# Reshaping a nanobody against the N-terminal face of TsaE

A tyrosine on a short N-terminal strand was the only aromatic residue at this site, lying beside a lysine-rich helix. The target was the tRNA threonylcarbamoyladenosine biosynthesis protein TsaE from Candidatus Berkelbacteria, and the binder was a nanobody (VHH).

Target sequence: MDYISSSTKETEKLAQKFLNLKPNARLIGLSGDLGSGKTVFVKGVAKELGINKNITSPTFVVEKIYQHKSGKLIHIDAYRLSSFSDLEVLGFNELLSDKKNIIMIEWPELVFSQYPETMEIIKFSYVNEKQRKISW

Starting nanobody: EVKLVESGGGLVQPGGSLRLSCAASGSTFEDLDYGWYRQTPGKQRDLVADILASGQIIYGDSVKGRFTISRDNTKNTVYLQMNSLKPEDTAVYYCYGFDEDGKGYWGQGTQVTVSS

Predicted structure:
């Protein structure tokens, strides 16, 4: 599916729609250029889960964990990482083993040479100054 | 609160046409996204067509060029015009609505059977 988003609000709505249509998604990769709407998509998922905190990119801290009613939302930005073993140091395997958790990774191509079959990949691309293409 | 009721399904020969209708009630019609999804037994629901509140329309690859989604705000109804029907189009067709608060709504489904 290829959607065009013309605002941060539309991107958040698409994220809520994604989770509504794929309620069993637990590992989600967000692939796309800087400023393409990846973190805004995470905000949309957080909103669907009832998380009221501001979601900001964890580029420098790498990982942020948010508690919600049913489990945790883990937001990872792999921009400064280079391999899967960097992800393991963050406790990725332990976080993934808890089926109540939802893990969202920006720049998943930097830490996975081959995506797990259970991983949902959301692709982001620039259309123009006001518009992004969001695909899954 | 939002209720979606599909109609217009039935038995049709290959190459034929059908028009599905989805009547919506319980909310402001033009504020929702709507879509048609279809399901064969033992499989997940597949996108047929989405029509967003923004006016954006998306089709599934297998129906592109044959199916047309539209909405009529005066009748609070979404339509799916299905032309050049094939046996592989046989499925239960579901209307789907999605509001600004992130809540999704499904109709009961209507059977479409394309028999050779």

All structures and binding effects here came from computation rather than measurement. Numbering runs sequentially along each chain, not by an antibody scheme.

At the start, the binder's CDR2 loop surrounded target Tyr3, CDR1 and CDR3 met the helix, and framework residues covered target Met1 and Leu21. Each trial changed the best binder so far, called the parent sequence.

## Trial 1: p.Asp50Leu + p.Tyr96Asp + p.Gly102Val

Asp50 in CDR2 hydrogen-bonded to target Tyr3. In CDR3, Tyr96 rested on target Leu21, and the Gly102 backbone bonded to target Asn20. The changes were predicted to destabilize the complex severely.

No reliable placement emerged. Removing a polar partner and bringing charge beside a leucine were both plausible causes.

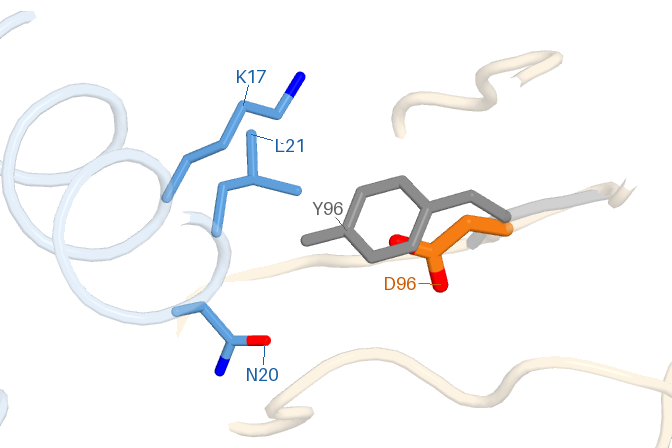
The p.Tyr96Asp change, laid onto the earlier pose near target Lys17, Asn20 and Leu21, with the old side chain gray, the new one orange and target residues blue. Throughout, dashed lines are the polar contacts of just the one model drawn; only those that persist from model to model count as bonds in the text.

## Trial 2: p.Ile58Val

Ile58 in CDR2 lay against target Tyr3. In this variant, predicted recognition of the target was greatly improved, and it became the parent sequence.

Val58 reached target Met1, Asp2 and Tyr3. Framework Arg45 gained contact with target Pro23, and framework Leu47 with target Leu21 and Trp136. A smaller, still nonpolar side chain probably let the binder settle better against the strand.

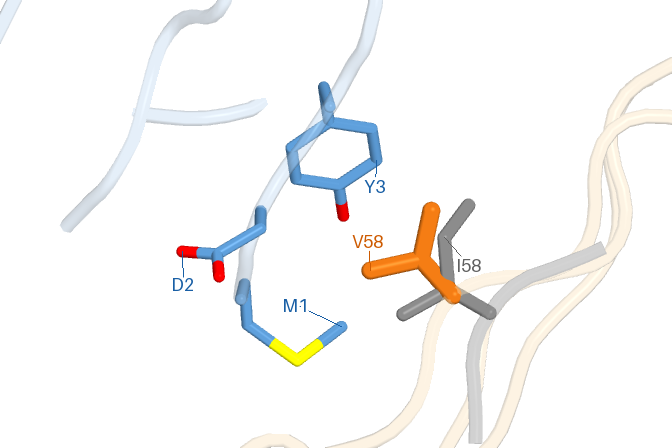
The p.Ile58Val change beside target Met1, Asp2 and Tyr3.

## Trial 3: p.Asp99Lys

Asp99 in CDR3 made a backbone hydrogen bond to target Lys13. The model suggested that reversing its charge left affinity about where it was, and the change was not kept.

Lys99 had no lasting contact. The framework contacts gained in trial 2 disappeared, while binder Tyr37 met target Leu21 and binder Tyr96 bonded to target Asn20. Charge at position 99 apparently mattered little.

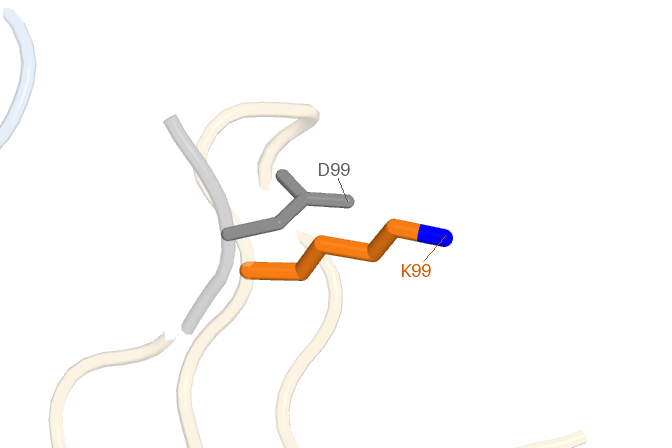
The p.Asp99Lys change, with no target residue near enough to draw.

## Trial 4: p.Thr28Asn + p.Glu100Met + p.Asp101Asn + p.Lys103Gly

In CDR3, Glu100 formed a salt bridge with target Lys9, and the Asp101 backbone bonded to target Gln16. Thr28 (CDR1) and Lys103 (CDR3) had no regular partners. Versus the parent sequence, the variant was predicted to bind better, and all four changes were carried forward.

The pose shifted. Met100 lay along target Lys9, Glu12, Lys13 and Gln16, its backbone bonding to the last. Asn28 and Asn101 stayed free, and Gly103 grazed target Asn20. Methionine may have suited the hydrocarbon stems of those long polar side chains, though this trial did not isolate it.

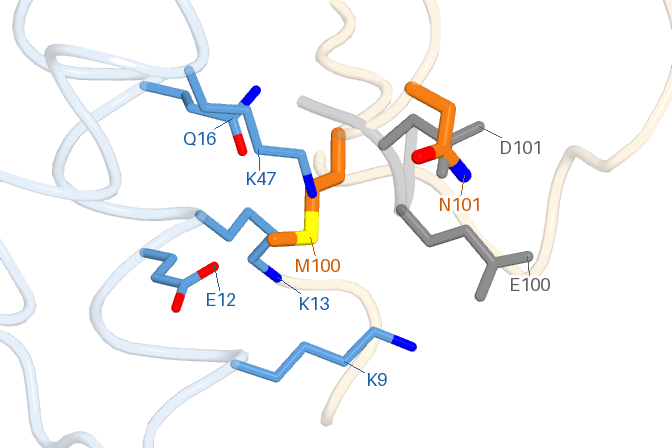
The p.Glu100Met + p.Asp101Asn changes near target Lys9, Glu12, Lys13 and Gln16.

## Trial 5: p.Leu52Asn + p.Ser54Asp + p.Val58Leu

Within CDR2, Leu52 touched target Tyr3, Ser54 brushed target Glu10, and Val58 covered target Met1 and Tyr3. The computed verdict was a badly impaired binder.

Asn52 lost the ring contact, and Asp54 put negative charge near target Glu10. Leu58 still reached the strand, so lost packing at 52 and repulsion at 54 seemed likely contributors, though its extra bulk could also have hurt.

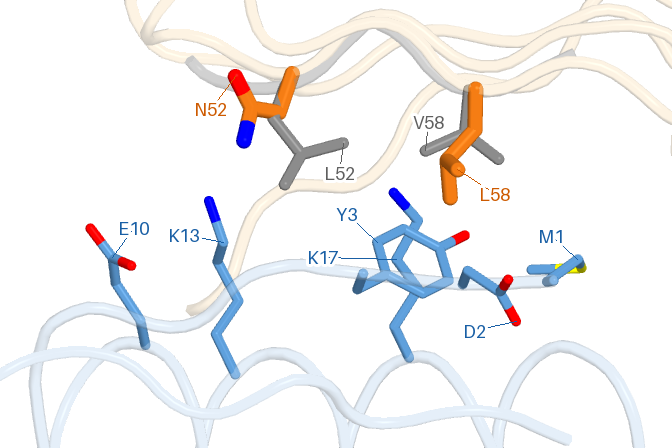
The p.Val58Leu + p.Leu52Asn changes with target Met1, Asp2, Tyr3, Glu10, Lys13 and Lys17.

## Trial 6: p.Val58Pro + p.Tyr96Phe + p.Phe98Trp + p.Met100Lys

Binder Val58 sat on the target strand and Met100 on the helix. Binder Tyr96 touched target Lys17 and Leu21 and bonded to Asn20, while CDR3 Phe98 nestled among target Lys13, Gln16, Lys17 and Asn20. The predicted outcome was a far less stable complex.

The binder could not be placed with confidence. Backbone strain from proline, a lost hydroxyl, an oversized ring or a lysine among target lysines could each have contributed.

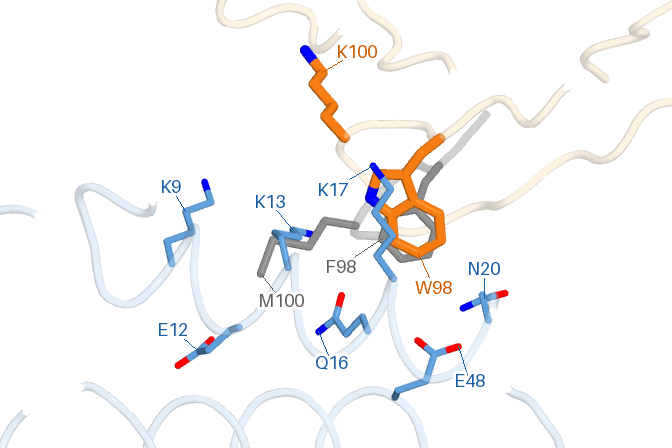
The p.Phe98Trp + p.Met100Lys changes near target Lys9, Glu12, Lys13, Gln16, Lys17 and Asn20.

## Trial 7: p.Asp33Ile + p.Leu52Pro + p.Ser54Asp

Asp33 in CDR1 formed salt bridges with target Lys13 and Lys17. Binder Leu52 leaned on target Tyr3, and binder Ser54 skimmed target Glu10. Modelled recognition was far poorer than in the parent sequence.

No dependable pose remained. Isoleucine cannot pair with lysine charges, proline may have distorted CDR2, and Asp54 may have repelled the target glutamate.

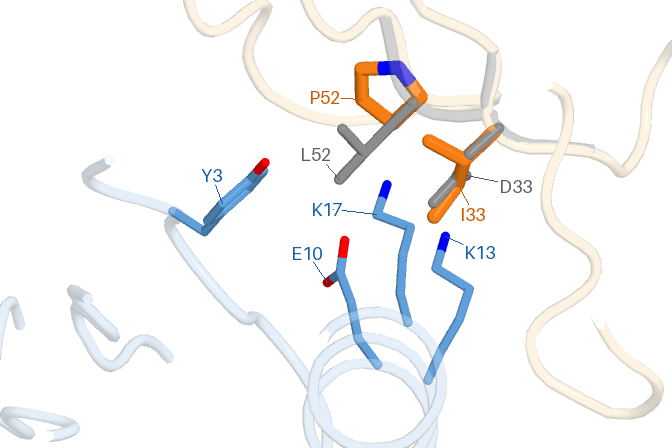
The p.Asp33Ile + p.Leu52Pro changes, laid onto the earlier pose near target Tyr3, Glu10, Lys13 and Lys17.

## Trial 8: p.Asn28Asp + p.Val58Ile + p.Met100Glu + p.Asn101Asp

Binder Asn28 and Asn101 had no stable partners, whereas Val58 covered target Met1 and Tyr3, and binder Met100 lined the helix. The model suggested that these changes left affinity lower than before.

Three positions had returned to their starting residues. Ile58 touched only target Tyr3, Glu100 kept just the backbone bond to target Gln16, and neither new aspartate engaged. Reduced nonpolar packing was a likely explanation.

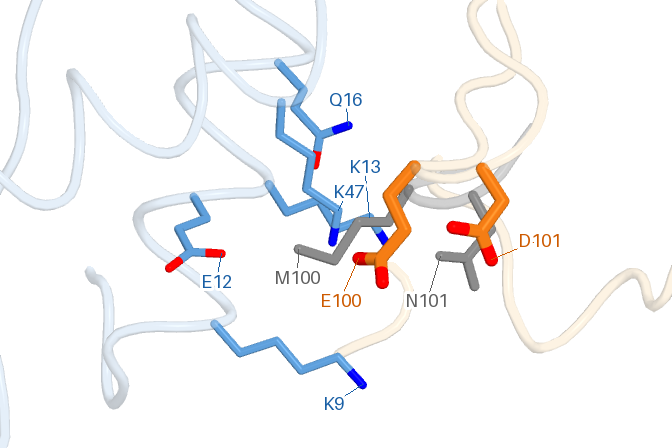
The p.Met100Glu + p.Asn101Asp changes near target Lys9, Glu12, Lys13 and Gln16.

## Trial 9: p.Asp33Gln + p.Asp50Tyr + p.Phe98Ile + p.Gly104Phe

Binder Asp33 paired with target Lys13 and Lys17, and binder Asp50 now engaged both target Tyr3 and Lys17. In CDR3, Phe98 covered the helix and Gly104 grazed target Asn20. This entry's predicted verdict was a severely impaired binder.

Its position on the target was unresolved. Losing both carboxylates probably left the lysines uncompensated, though the altered bulk at 98 and 104 could also have mattered.

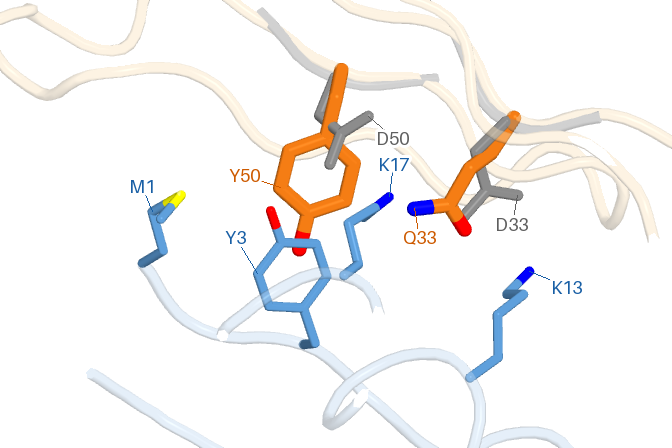
The p.Asp50Tyr + p.Asp33Gln changes, laid onto the earlier pose near target Met1, Tyr3, Lys13 and Lys17.

## Trial 10: p.Leu52Ala + p.Ser54Asn + p.Gly103Tyr

Binder Leu52 pressed against target Tyr3, while binder Ser54 and Gly103 only brushed target Glu10 and Asn20, respectively. Together, the changes were computed to destabilize the complex greatly.

Without a trustworthy pose, the cause stayed uncertain. Alanine may have been too short to cover the target ring, and tyrosine may have restricted a flexible part of CDR3.

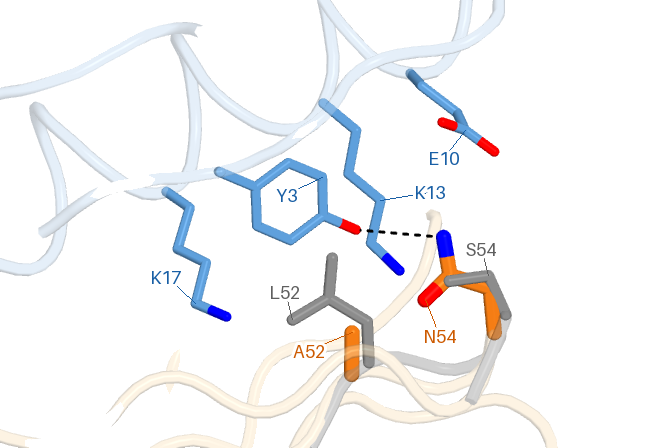
The p.Leu52Ala + p.Ser54Asn changes with target Tyr3, Glu10, Lys13 and Lys17.

## Trial 11: p.Leu52Phe + p.Tyr96Glu + p.Gly104Tyr

Binder Leu52 met target Tyr3, binder Tyr96 engaged target Lys17, Asn20 and Leu21, and binder Gly104 skimmed target Asn20. In this variant, predicted recognition was poorer than in the parent sequence.

The binder shifted. Phe52 reached target Tyr3, Leu14 and Lys17, and Tyr104 bonded to target Asn20. However, Glu96 found no partner, and binder Asp50 lost its hydrogen bond to target Tyr3. The added aromatic contacts apparently did not offset the losses.

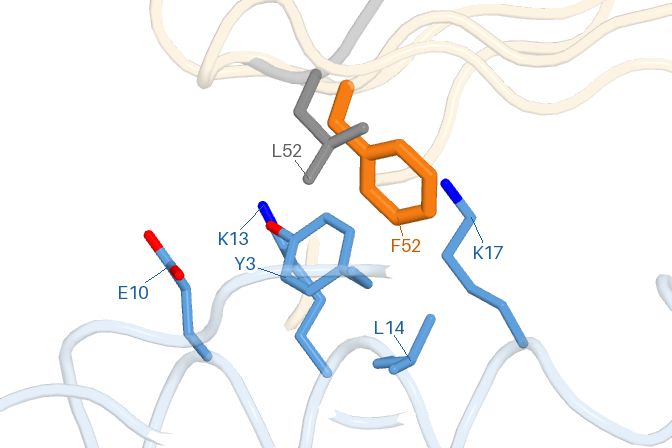
The p.Leu52Phe change among target Tyr3, Glu10, Lys13, Leu14 and Lys17.

## Trial 12: p.Ala53Asp + p.Asp99Tyr + p.Gly102Lys

Ala53 in CDR2 lightly touched target Lys13, while binder Asp99 and Gly102 by now held no lasting contacts. Versus the parent sequence, the variant was expected to bind better, and all three changes were kept.

Asp53 formed a salt bridge with target Lys13, whereas Tyr99 and Lys102 stayed unengaged. Binder Asn101 took over hydrogen bonding to target Gln16 from binder Met100. The new charge pair was a plausible reason, but CDR3 rearrangement could also have helped.

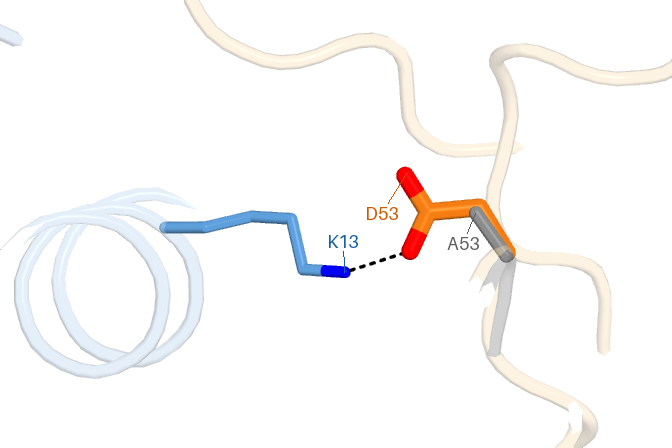
The p.Ala53Asp change beside target Lys13.

## Trial 13: p.Asp50Thr

Binder Asp50 lay against target Tyr3, hydrogen-bonded to it and formed a salt bridge with target Lys17. The modelled verdict was a greatly impaired binder.

Thr50 held neither partner, and the pose moved. This lone change suggested that the carboxylate anchored the binder across strand and helix, which a neutral hydroxyl could not do.

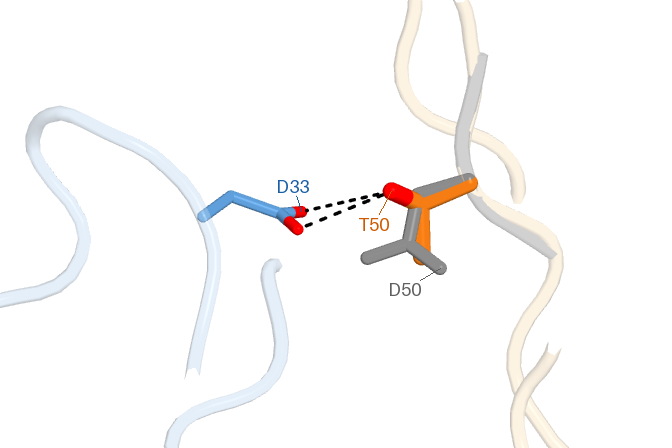
The p.Asp50Thr change, with the old binder laid onto the new pose and the target's own Asp33 drawn.

## Trial 14: p.Tyr34Phe

Tyr34 in CDR1 had no persistent target contact. Removing its hydroxyl was predicted to leave the complex essentially unchanged, and the parent sequence stood.

Phe34 was likewise unengaged, so the hydroxyl appeared to contribute little.

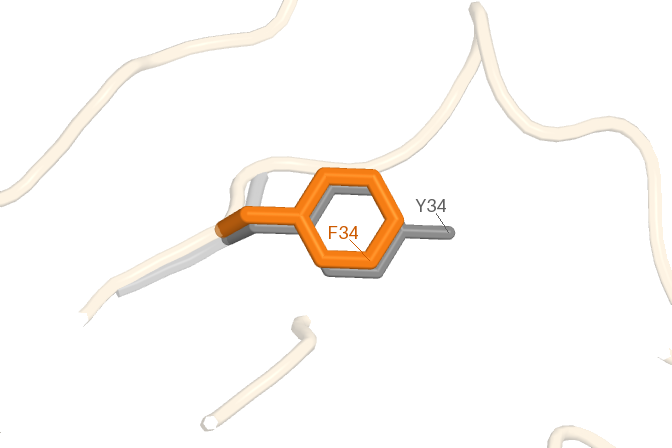
The p.Tyr34Phe change, with no target residue within drawing range.

## Trial 15: p.Asp50Glu + p.Leu52Gln + p.Gln56Leu + p.Gly104Leu

Binder Asp50 linked target Tyr3 and Lys17, and binder Leu52 covered that tyrosine. Gln56 in CDR2 touched target Ile4 and bonded to its backbone, while binder Gly104 grazed target Asn20. Computed recognition was much poorer in this variant.

Glu50 kept the salt bridge but lost target Tyr3, and Gln52 and Leu56 made only glancing contacts. Leu104 met target Asn20 and Leu21, but binder Tyr96 lost its hydrogen bond. A loosened hold on the strand probably contributed.

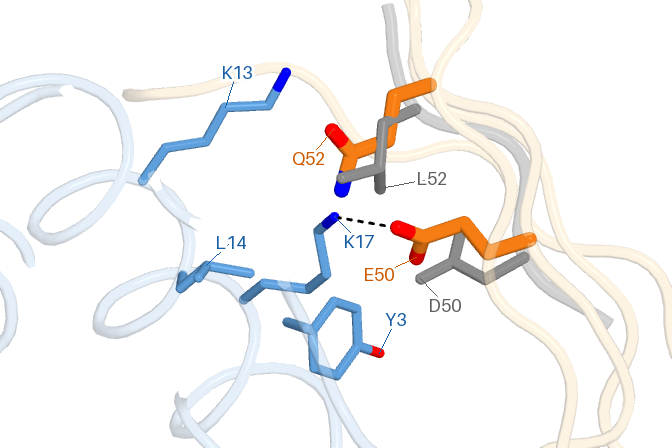
The p.Asp50Glu + p.Leu52Gln changes near target Tyr3, Lys13, Leu14 and Lys17.

## Trial 16: p.Val58Thr + p.Asn101Gly + p.Gly103Leu

Binder Val58 rested on target Tyr3, binder Asn101 bonded to target Gln16 through backbone and side chain, and binder Gly103 brushed target Asn20. The model put affinity far lower than before.

Thr58 kept the ring contact and bonded to the backbone of target Asp2, Gly101 retained only its backbone bond, and Leu103 added little. Binder Tyr37 and Tyr96 lost target Leu21 and Asn20, respectively, while framework Lys64 paired with target Asp2. These mixed gains and losses did not explain so large a drop.

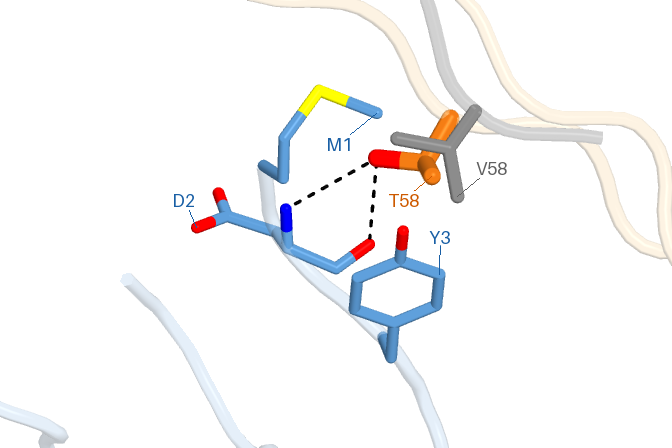
The p.Val58Thr change beside target Met1, Asp2 and Tyr3.

## Trial 17: p.Met100Asp

Binder Met100 stretched across target Lys9, Glu12 and Lys13. Versus the parent sequence, the variant was predicted to bind worse.

Asp100 touched only target Lys13 and formed no salt bridge. Despite the neighbouring lysines, nonpolar reach seemed more useful here than negative charge.

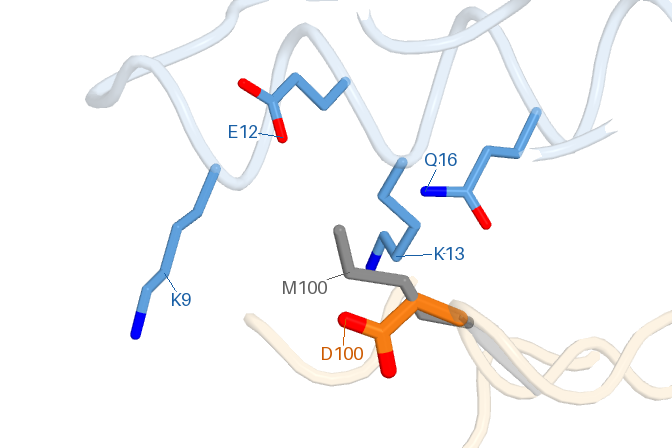
The p.Met100Asp change near target Lys9, Glu12, Lys13 and Gln16.

## The resulting design

The trial 12 variant was the overall best, with a confidently modelled interface and far better predicted binding than the start. It carried p.Thr28Asn + p.Ala53Asp + p.Ile58Val + p.Asp99Tyr + p.Glu100Met + p.Asp101Asn + p.Gly102Lys + p.Lys103Gly.

Final nanobody: EVKLVESGGGLVQPGGSLRLSCAASGSNFEDLDYGWYRQTPGKQRDLVADILDSGQIVYGDSVKGRFTISRDNTKNTVYLQMNSLKPEDTAVYYCYGFYMNKGGYWGQGTQVTVSS

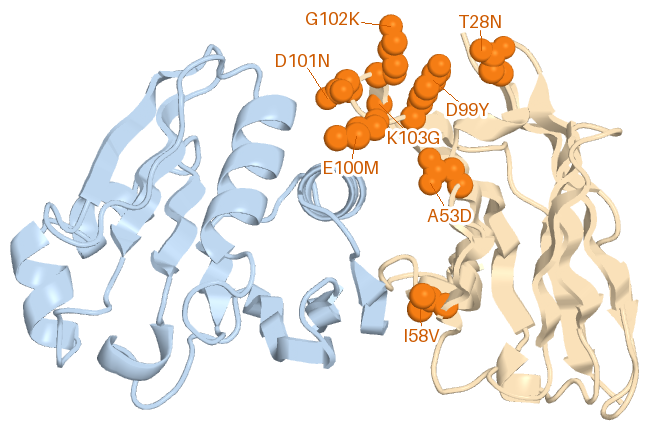
The whole final complex, with the target pale blue, the binder pale orange and side chains that differ from the start as orange spheres.

## What this target wanted from a binder

Around target Tyr3, the predictions favored a compact nonpolar valine at binder position 58 and aspartate at 50, which also reached target Lys17. Both preferences were isolated by single changes. Combined trials supported, less directly, a hydrophobic leucine at binder position 52 and a hydrogen-bonding glutamine at 56.

Along the helix, they favored carboxylates at binder positions 33 and 53 facing the target lysines, but a long nonpolar methionine at 100. Binder Phe98 and Tyr96 supplied aromatic cover, binder Asn101 bonded to target Gln16, and framework Tyr37 and Trp106 lay against target Leu21.

The predictions argued against neutralizing binder Asp50 or placing an acid at 100. With less certainty, they also disfavored acids at binder positions 54 and 96, small or polar residues at 52, and proline at 52 or 58. On this lysine-rich face, negative charge appeared useful only where it reached a lysine without giving up packing.